# Side-chain recognition between a minibinder and a clostridial 5'-3' exonuclease

The target was a 5'-3' exonuclease from Clostridia.

Target sequence: MPKLLIIDGSSMLSTSYYGNLPKSILFAKTEEEKEKHYGQILHTSDGKYTNAMFTMLRTLLGIYKKVKAEYVAFVFDKTRDTFRRTELGADFYKANRKETAKPLKEQFIQMEEFLQEIGCAVFMSDDYEADDYAASLVEKFEGPDLQTYVLTKDHDYFQVVSEYTRMWRVVNKDKLEQLKETYGLFGNDVYESLPANVFEYTPEIVYAEEGVYPQQIPVLLAITGDPGDGIPGCKGVSSAAASLVDEYKSLDEIYAAIDDCEGVAKKEKELNGFWKEYLGIGRSPLKALKTNREMVYLSEKLATMKRDIDISCGIEDLKLCVDIDKLKEELGRYEMSSLIKEVENL

Starting binder sequence: SVRSEFFAYLGSDEETRQAQRIAELYLARMSEETRDAFDEFARRAMAGISFEELLAAAEALADRMQADINAKRAPILLRSLSRKVLRRRERERQ

All structures and effects on binding described here were predicted by computation, and none was measured.

## Design 1: I22V

Ile22, in the binder's second helix, lay against the target's Glu204, Tyr207 and Tyr213. The predicted binding outcome for I22V, relative to the starting design, was a large gain.

Valine kept the same neighbours with one carbon fewer. The backbone of binder Ala19 gained a hydrogen bond to target Tyr213, while binder Glu15 lost its packing against that ring. The smaller side chain probably let the helix settle more favorably against the target. This design became the incumbent.

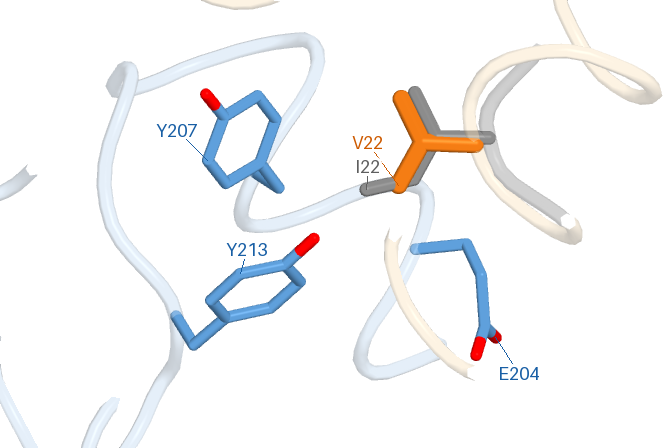
The I22V site, with the old side chain in gray, the new one in orange, and target Glu204, Tyr207 and Tyr213 in blue. Only one of the repeated predictions is pictured each time, with dashes for its possible hydrogen bonds; the description keeps to bonds found in a majority of the models.

## Design 2: R83Y

Arg83, in the binder's fifth helix, formed a salt bridge with target Glu247 and rested against Phe274 and Tyr278. With R83Y, the binder was predicted to bind far less avidly than the incumbent.

Of those partners, tyrosine retained only Phe274. Binder Ile76 and Leu86 also lost contact with target Ala242 and Tyr278, respectively. A neutral, rigid ring apparently could not replace a side chain offering both charge and flexible packing, and the incumbent stood.

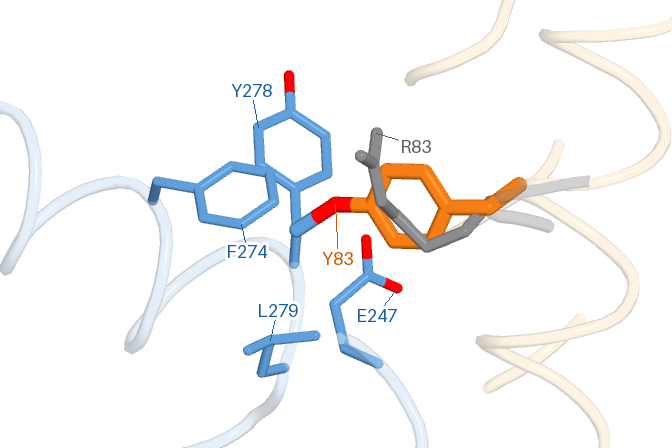
R83Y beside target Glu247, Phe274, Tyr278 and Leu279.

## Design 3: F51D

Phe51, in the binder's fourth helix, leaned on target Tyr278. Introducing F51D produced no appreciable shift in predicted binding.

Aspartate only grazed the tyrosine, while binder Leu55 picked up a contact with target Glu277. Either the aromatic contact contributed little or the neighbouring leucine made up for it. The mutation was not carried forward.

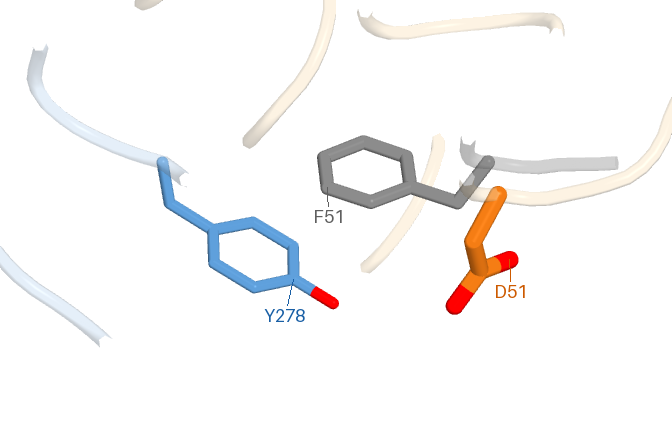
F51D beside target Tyr278.

## Design 4: Q18F

Gln18, in the binder's second helix, touched target Tyr213. The Q18F mutation hurt predicted binding relative to the incumbent.

Phenylalanine covered more of the target, reaching Pro203, Glu204 and Tyr207 as well as Tyr213. Contacts shifted elsewhere too: binder Glu15 gained a hydrogen bond to target Tyr213, but the one from the Ala19 backbone disappeared. The bulky ring may have disturbed the seating of the helix, at a cost its added contacts could not repay. Gln18 stayed.

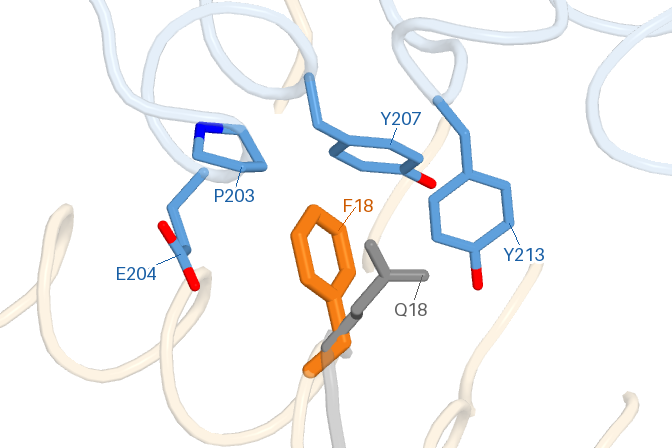
Q18F with target Pro203, Glu204, Tyr207 and Tyr213.

## Design 5: F51M

F51M replaced the binder's ring beside target Tyr278 with a flexible, nonpolar chain. Its computed effect on binding was essentially neutral.

Methionine preserved the contact with the tyrosine, and binder Leu55 again met target Glu277. Since residues as different as aspartate and methionine both matched phenylalanine, this position appeared tolerant. The incumbent kept Phe51.

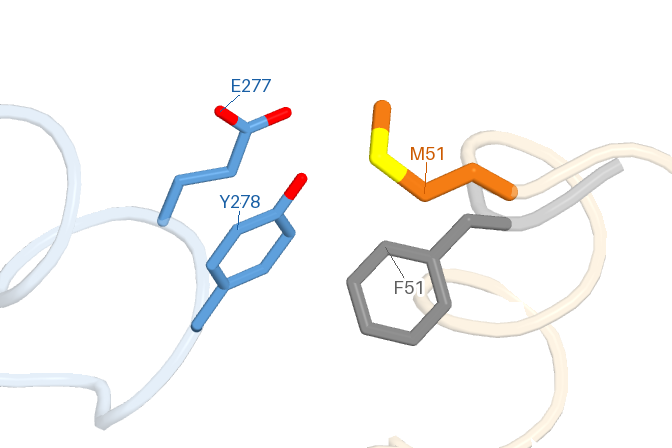
F51M near target Glu277 and Tyr278.

## Design 6: R29E

Arg29, in the binder's second helix, held target Glu181 through a salt bridge and a hydrogen bond to its backbone. Against the incumbent, the predicted binding outcome for R29E was a large loss.

The variant could not be placed reliably on the target, so its contacts were unknown. Glutamate cannot donate the side-chain hydrogen bond that arginine supplied, and it would bring like charges together, a plausible cause of the decline. Arg29 was retained.

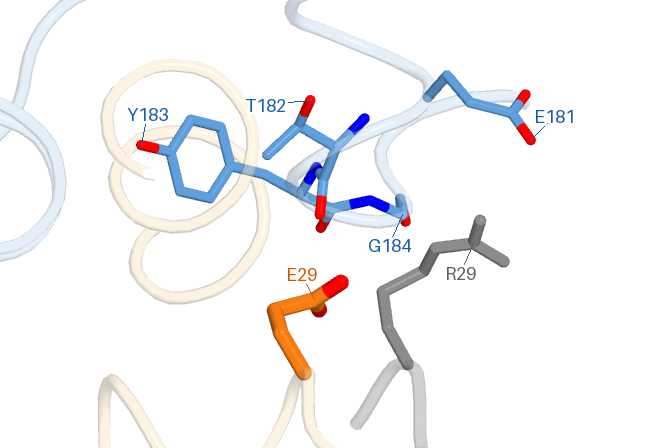
R29E laid onto the incumbent's pose, with target Glu181, Thr182, Tyr183 and Gly184.

## Design 7: R79W

Arg79, in the binder's fifth helix, lay along target Leu279 and Gly280. With R79W, the binder was expected to hold the target much less tightly.

Tryptophan kept those contacts and added target Tyr278, but the adjacent binder Ser80 lost its hydrogen bond to target Asp246. The broad indole may have nudged the helix out of position where a slender arginine could adapt. The incumbent was unchanged.

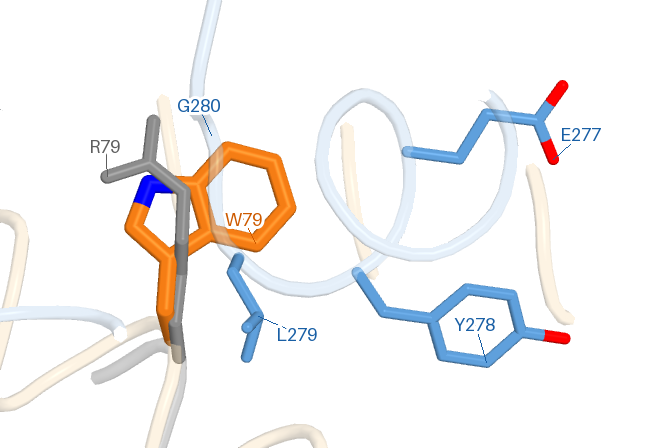
R79W alongside target Glu277, Tyr278, Leu279 and Gly280.

## Design 8: R87H

Arg87, further along the same binder helix, formed a salt bridge with target Glu247. Introducing R87H brought a decline in modelled binding.

Histidine found no lasting partner on the target. Among other shifts, binder Ser80 and Leu86 lost their respective contacts with target Asp246 and Tyr278. Shorter and mostly uncharged at neutral pH, histidine probably could not secure this end of the helix. Arg87 stayed.

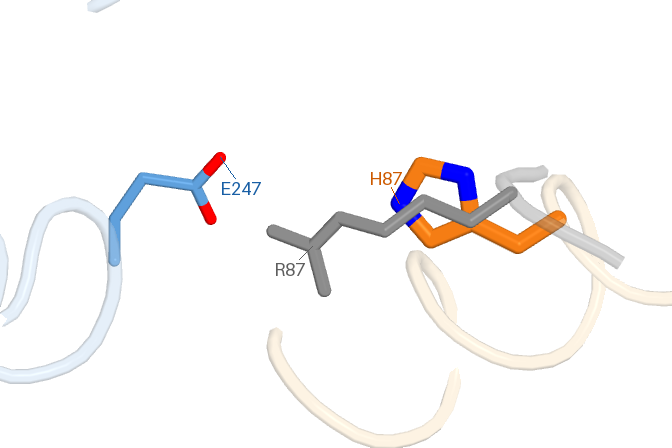
R87H and target Glu247.

## Design 9: E15S

Glu15, in the binder's second helix, made a salt bridge with target Lys249. The E15S mutation weakened predicted binding.

Serine made no persistent contact with the target, and binder Lys72, Ser80 and Leu86 lost interactions as well. Removal of the charge pair was the simplest explanation, although the more distant changes may have contributed. The mutation was not kept.

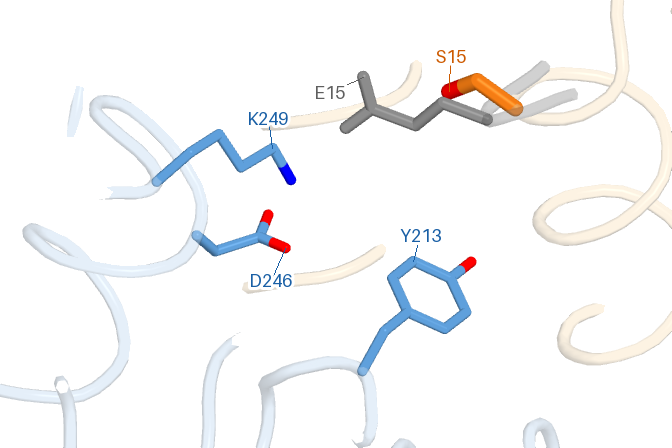
E15S with target Tyr213, Asp246 and Lys249.

## Design 10: E15D

E15D shortened the binder side chain that paired with target Lys249 while preserving its charge. The effect on computed binding was negative.

Aspartate only brushed target Tyr213 and Lys249, and the salt bridge was gone. Together with the serine result, this suggested that the position needed both a negative charge and enough length to deliver it. The incumbent kept Glu15.

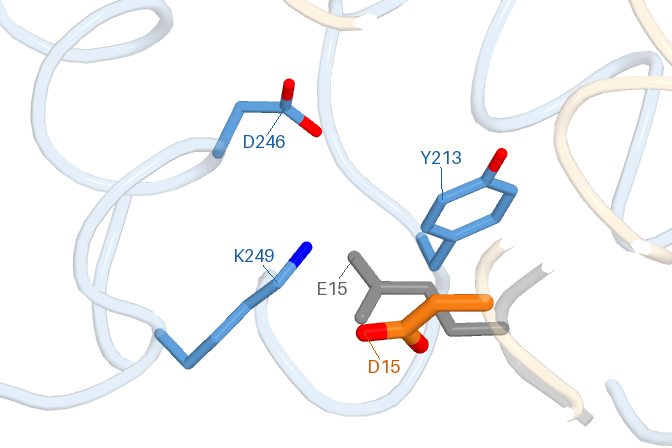
E15D with target Tyr213, Asp246 and Lys249.

## Design 11: N70T

Asn70, in a binder loop, made only glancing contact with target Thr182. Compared with the incumbent, the predicted binding outcome for N70T was a loss.

Threonine touched the same residue just as lightly, and binder Val22 lost contact with target Tyr213. These contacts did not clearly explain the result, though a branched residue might have suited the loop's backbone less well. Asn70 remained.

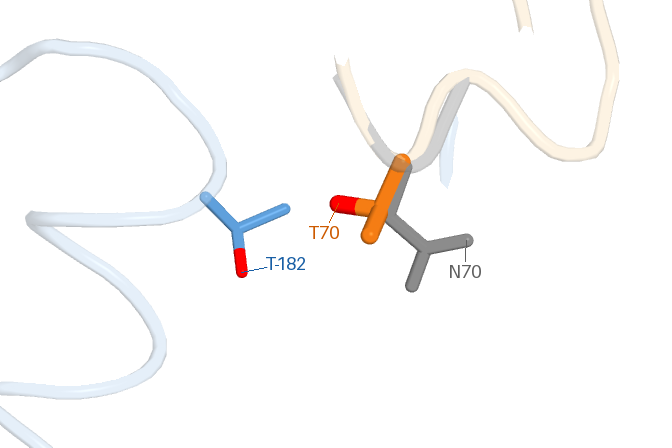
N70T near target Thr182.

## Design 12: R21H

Arg21, in the binder's second helix, lay against target Glu204 and formed a salt bridge with it. With R21H, the binder was predicted to bind less avidly.

Histidine stayed in contact with the glutamate but offered a hydrogen bond in place of the salt bridge. That bond was probably a poorer match for the carboxylate than a full positive charge. The incumbent stood.

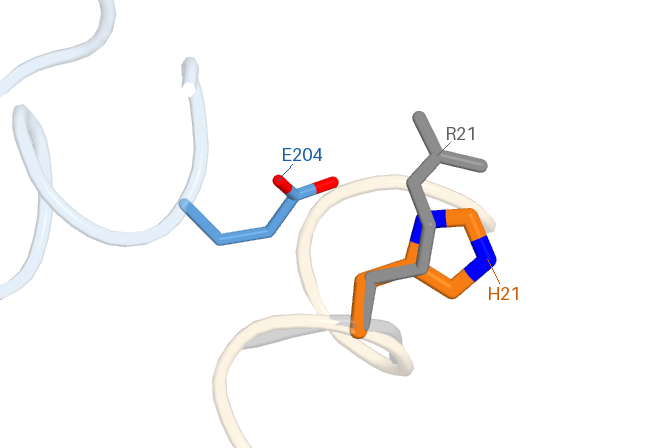
R21H beside target Glu204.

## Design 13: L25N

Leu25, in the binder's second helix, nestled among target Tyr183, Glu204 and Ile205. Introducing L25N led to a steep decline in predicted binding.

No dependable arrangement of the complex emerged, so new contacts could not be assigned. Asparagine is close to leucine in size, but its polar amide would likely be costly to bury against an aromatic ring and an aliphatic side chain. Leu25 was retained.

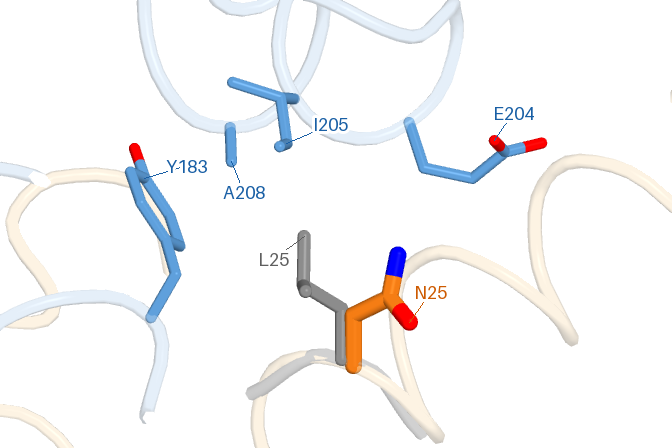
L25N superimposed on the incumbent's pose, with target Tyr183, Glu204, Ile205 and Ala208.

## Design 14: E15Y

E15Y put an aromatic ring in place of the binder glutamate that paired with target Lys249. The mutation hurt predicted binding severely.

The binder's placement on the target became uncertain. Like serine, tyrosine removed the charge, and its added bulk may explain why it fared worse than either small replacement. Glu15 again stayed.

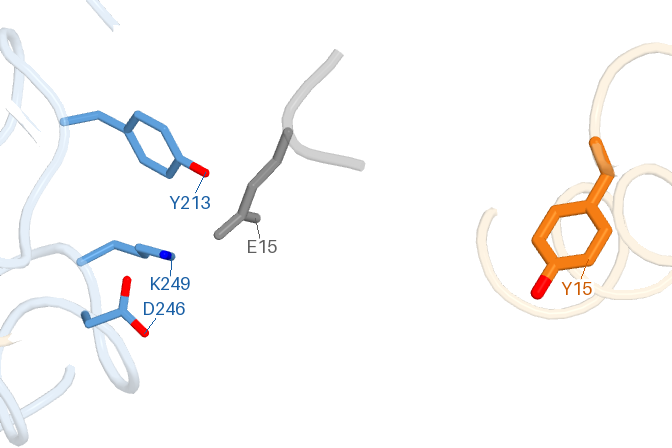
E15Y laid onto the incumbent's pose, with target Tyr213, Asp246 and Lys249.

## Design 15: R83Q

R83Q substituted a neutral amide for the binder arginine that engaged target Glu247, Phe274 and Tyr278. Its effect on modelled binding was strongly negative.

Glutamine scarcely reached Glu247 and Tyr278. Binder Leu86 also parted from that tyrosine, and binder Lys72 lost its salt bridge with target Glu209. Since neither an aromatic nor a polar replacement served, arginine's combination of length and charge seemed important. The incumbent was unchanged.

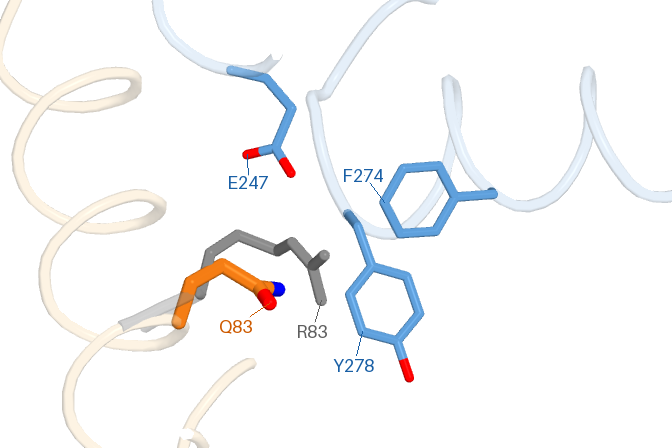
R83Q beside target Glu247, Phe274 and Tyr278.

## Design 16: R73N

Arg73, in the loop before the binder's fifth helix, stretched across target Ala208, Glu209, Glu210 and Gly211 and hydrogen-bonded to the backbone of Glu209. Against the incumbent, the predicted binding outcome for R73N was a gain.

Asparagine formed hydrogen bonds to the backbones of both Ala208 and Glu209 while still touching Gly211. Binder Lys72 gained its own hydrogen bond to the backbone of target Glu209. Despite the acidic surroundings, a compact amide apparently fitted this stretch of backbone better than a long cation. This design became the incumbent.

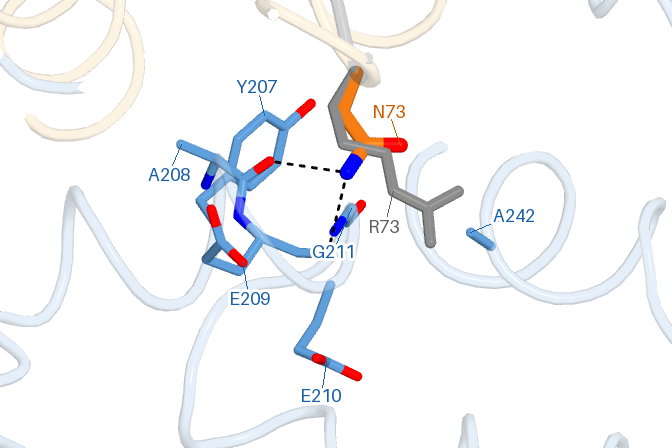
R73N with target Tyr207, Ala208, Glu209, Glu210, Gly211 and Ala242.

## The resulting binder

The best design overall carried I22V and R73N. Its interface was modelled with confidence, and its predicted binding was far better than that of the starting design.

Final binder sequence: SVRSEFFAYLGSDEETRQAQRVAELYLARMSEETRDAFDEFARRAMAGISFEELLAAAEALADRMQADINAKNAPILLRSLSRKVLRRRERERQ

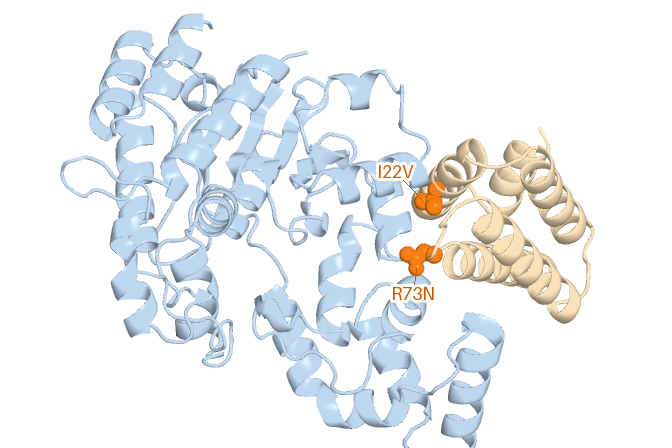
The whole final complex, with the target in pale blue, the binder in pale orange, and the side chains from I22V and R73N as orange spheres.

## What this target wants from a binder

Along the binder's second helix, the predictions favored modestly sized nonpolar residues flanked by long, charged ones. Valine at position 22 suited the surface around target Tyr207, and leucine at 25 suited target Tyr183 and Ile205. Around them, binder Glu15, Arg21 and Arg29 paired with target Lys249, Glu204 and Glu181, respectively.

In the binder's loop, the predictions favored asparagine at 73, where it bonded to the target's backbone, and at 70, for less evident reasons. In the fifth helix, they favored arginine at 83 and 87, opposite target Glu247, and at 79, beside target Leu279 and Gly280. Binder position 51 accepted aromatic, aliphatic and acidic residues about equally.

The predictions argued against shortening, neutralizing or reversing the binder's salt-bridging side chains, and against a polar residue at 25. They also disfavored bulky rings at 15, 18, 79 and 83, even where a ring touched more of the target than the residue it replaced.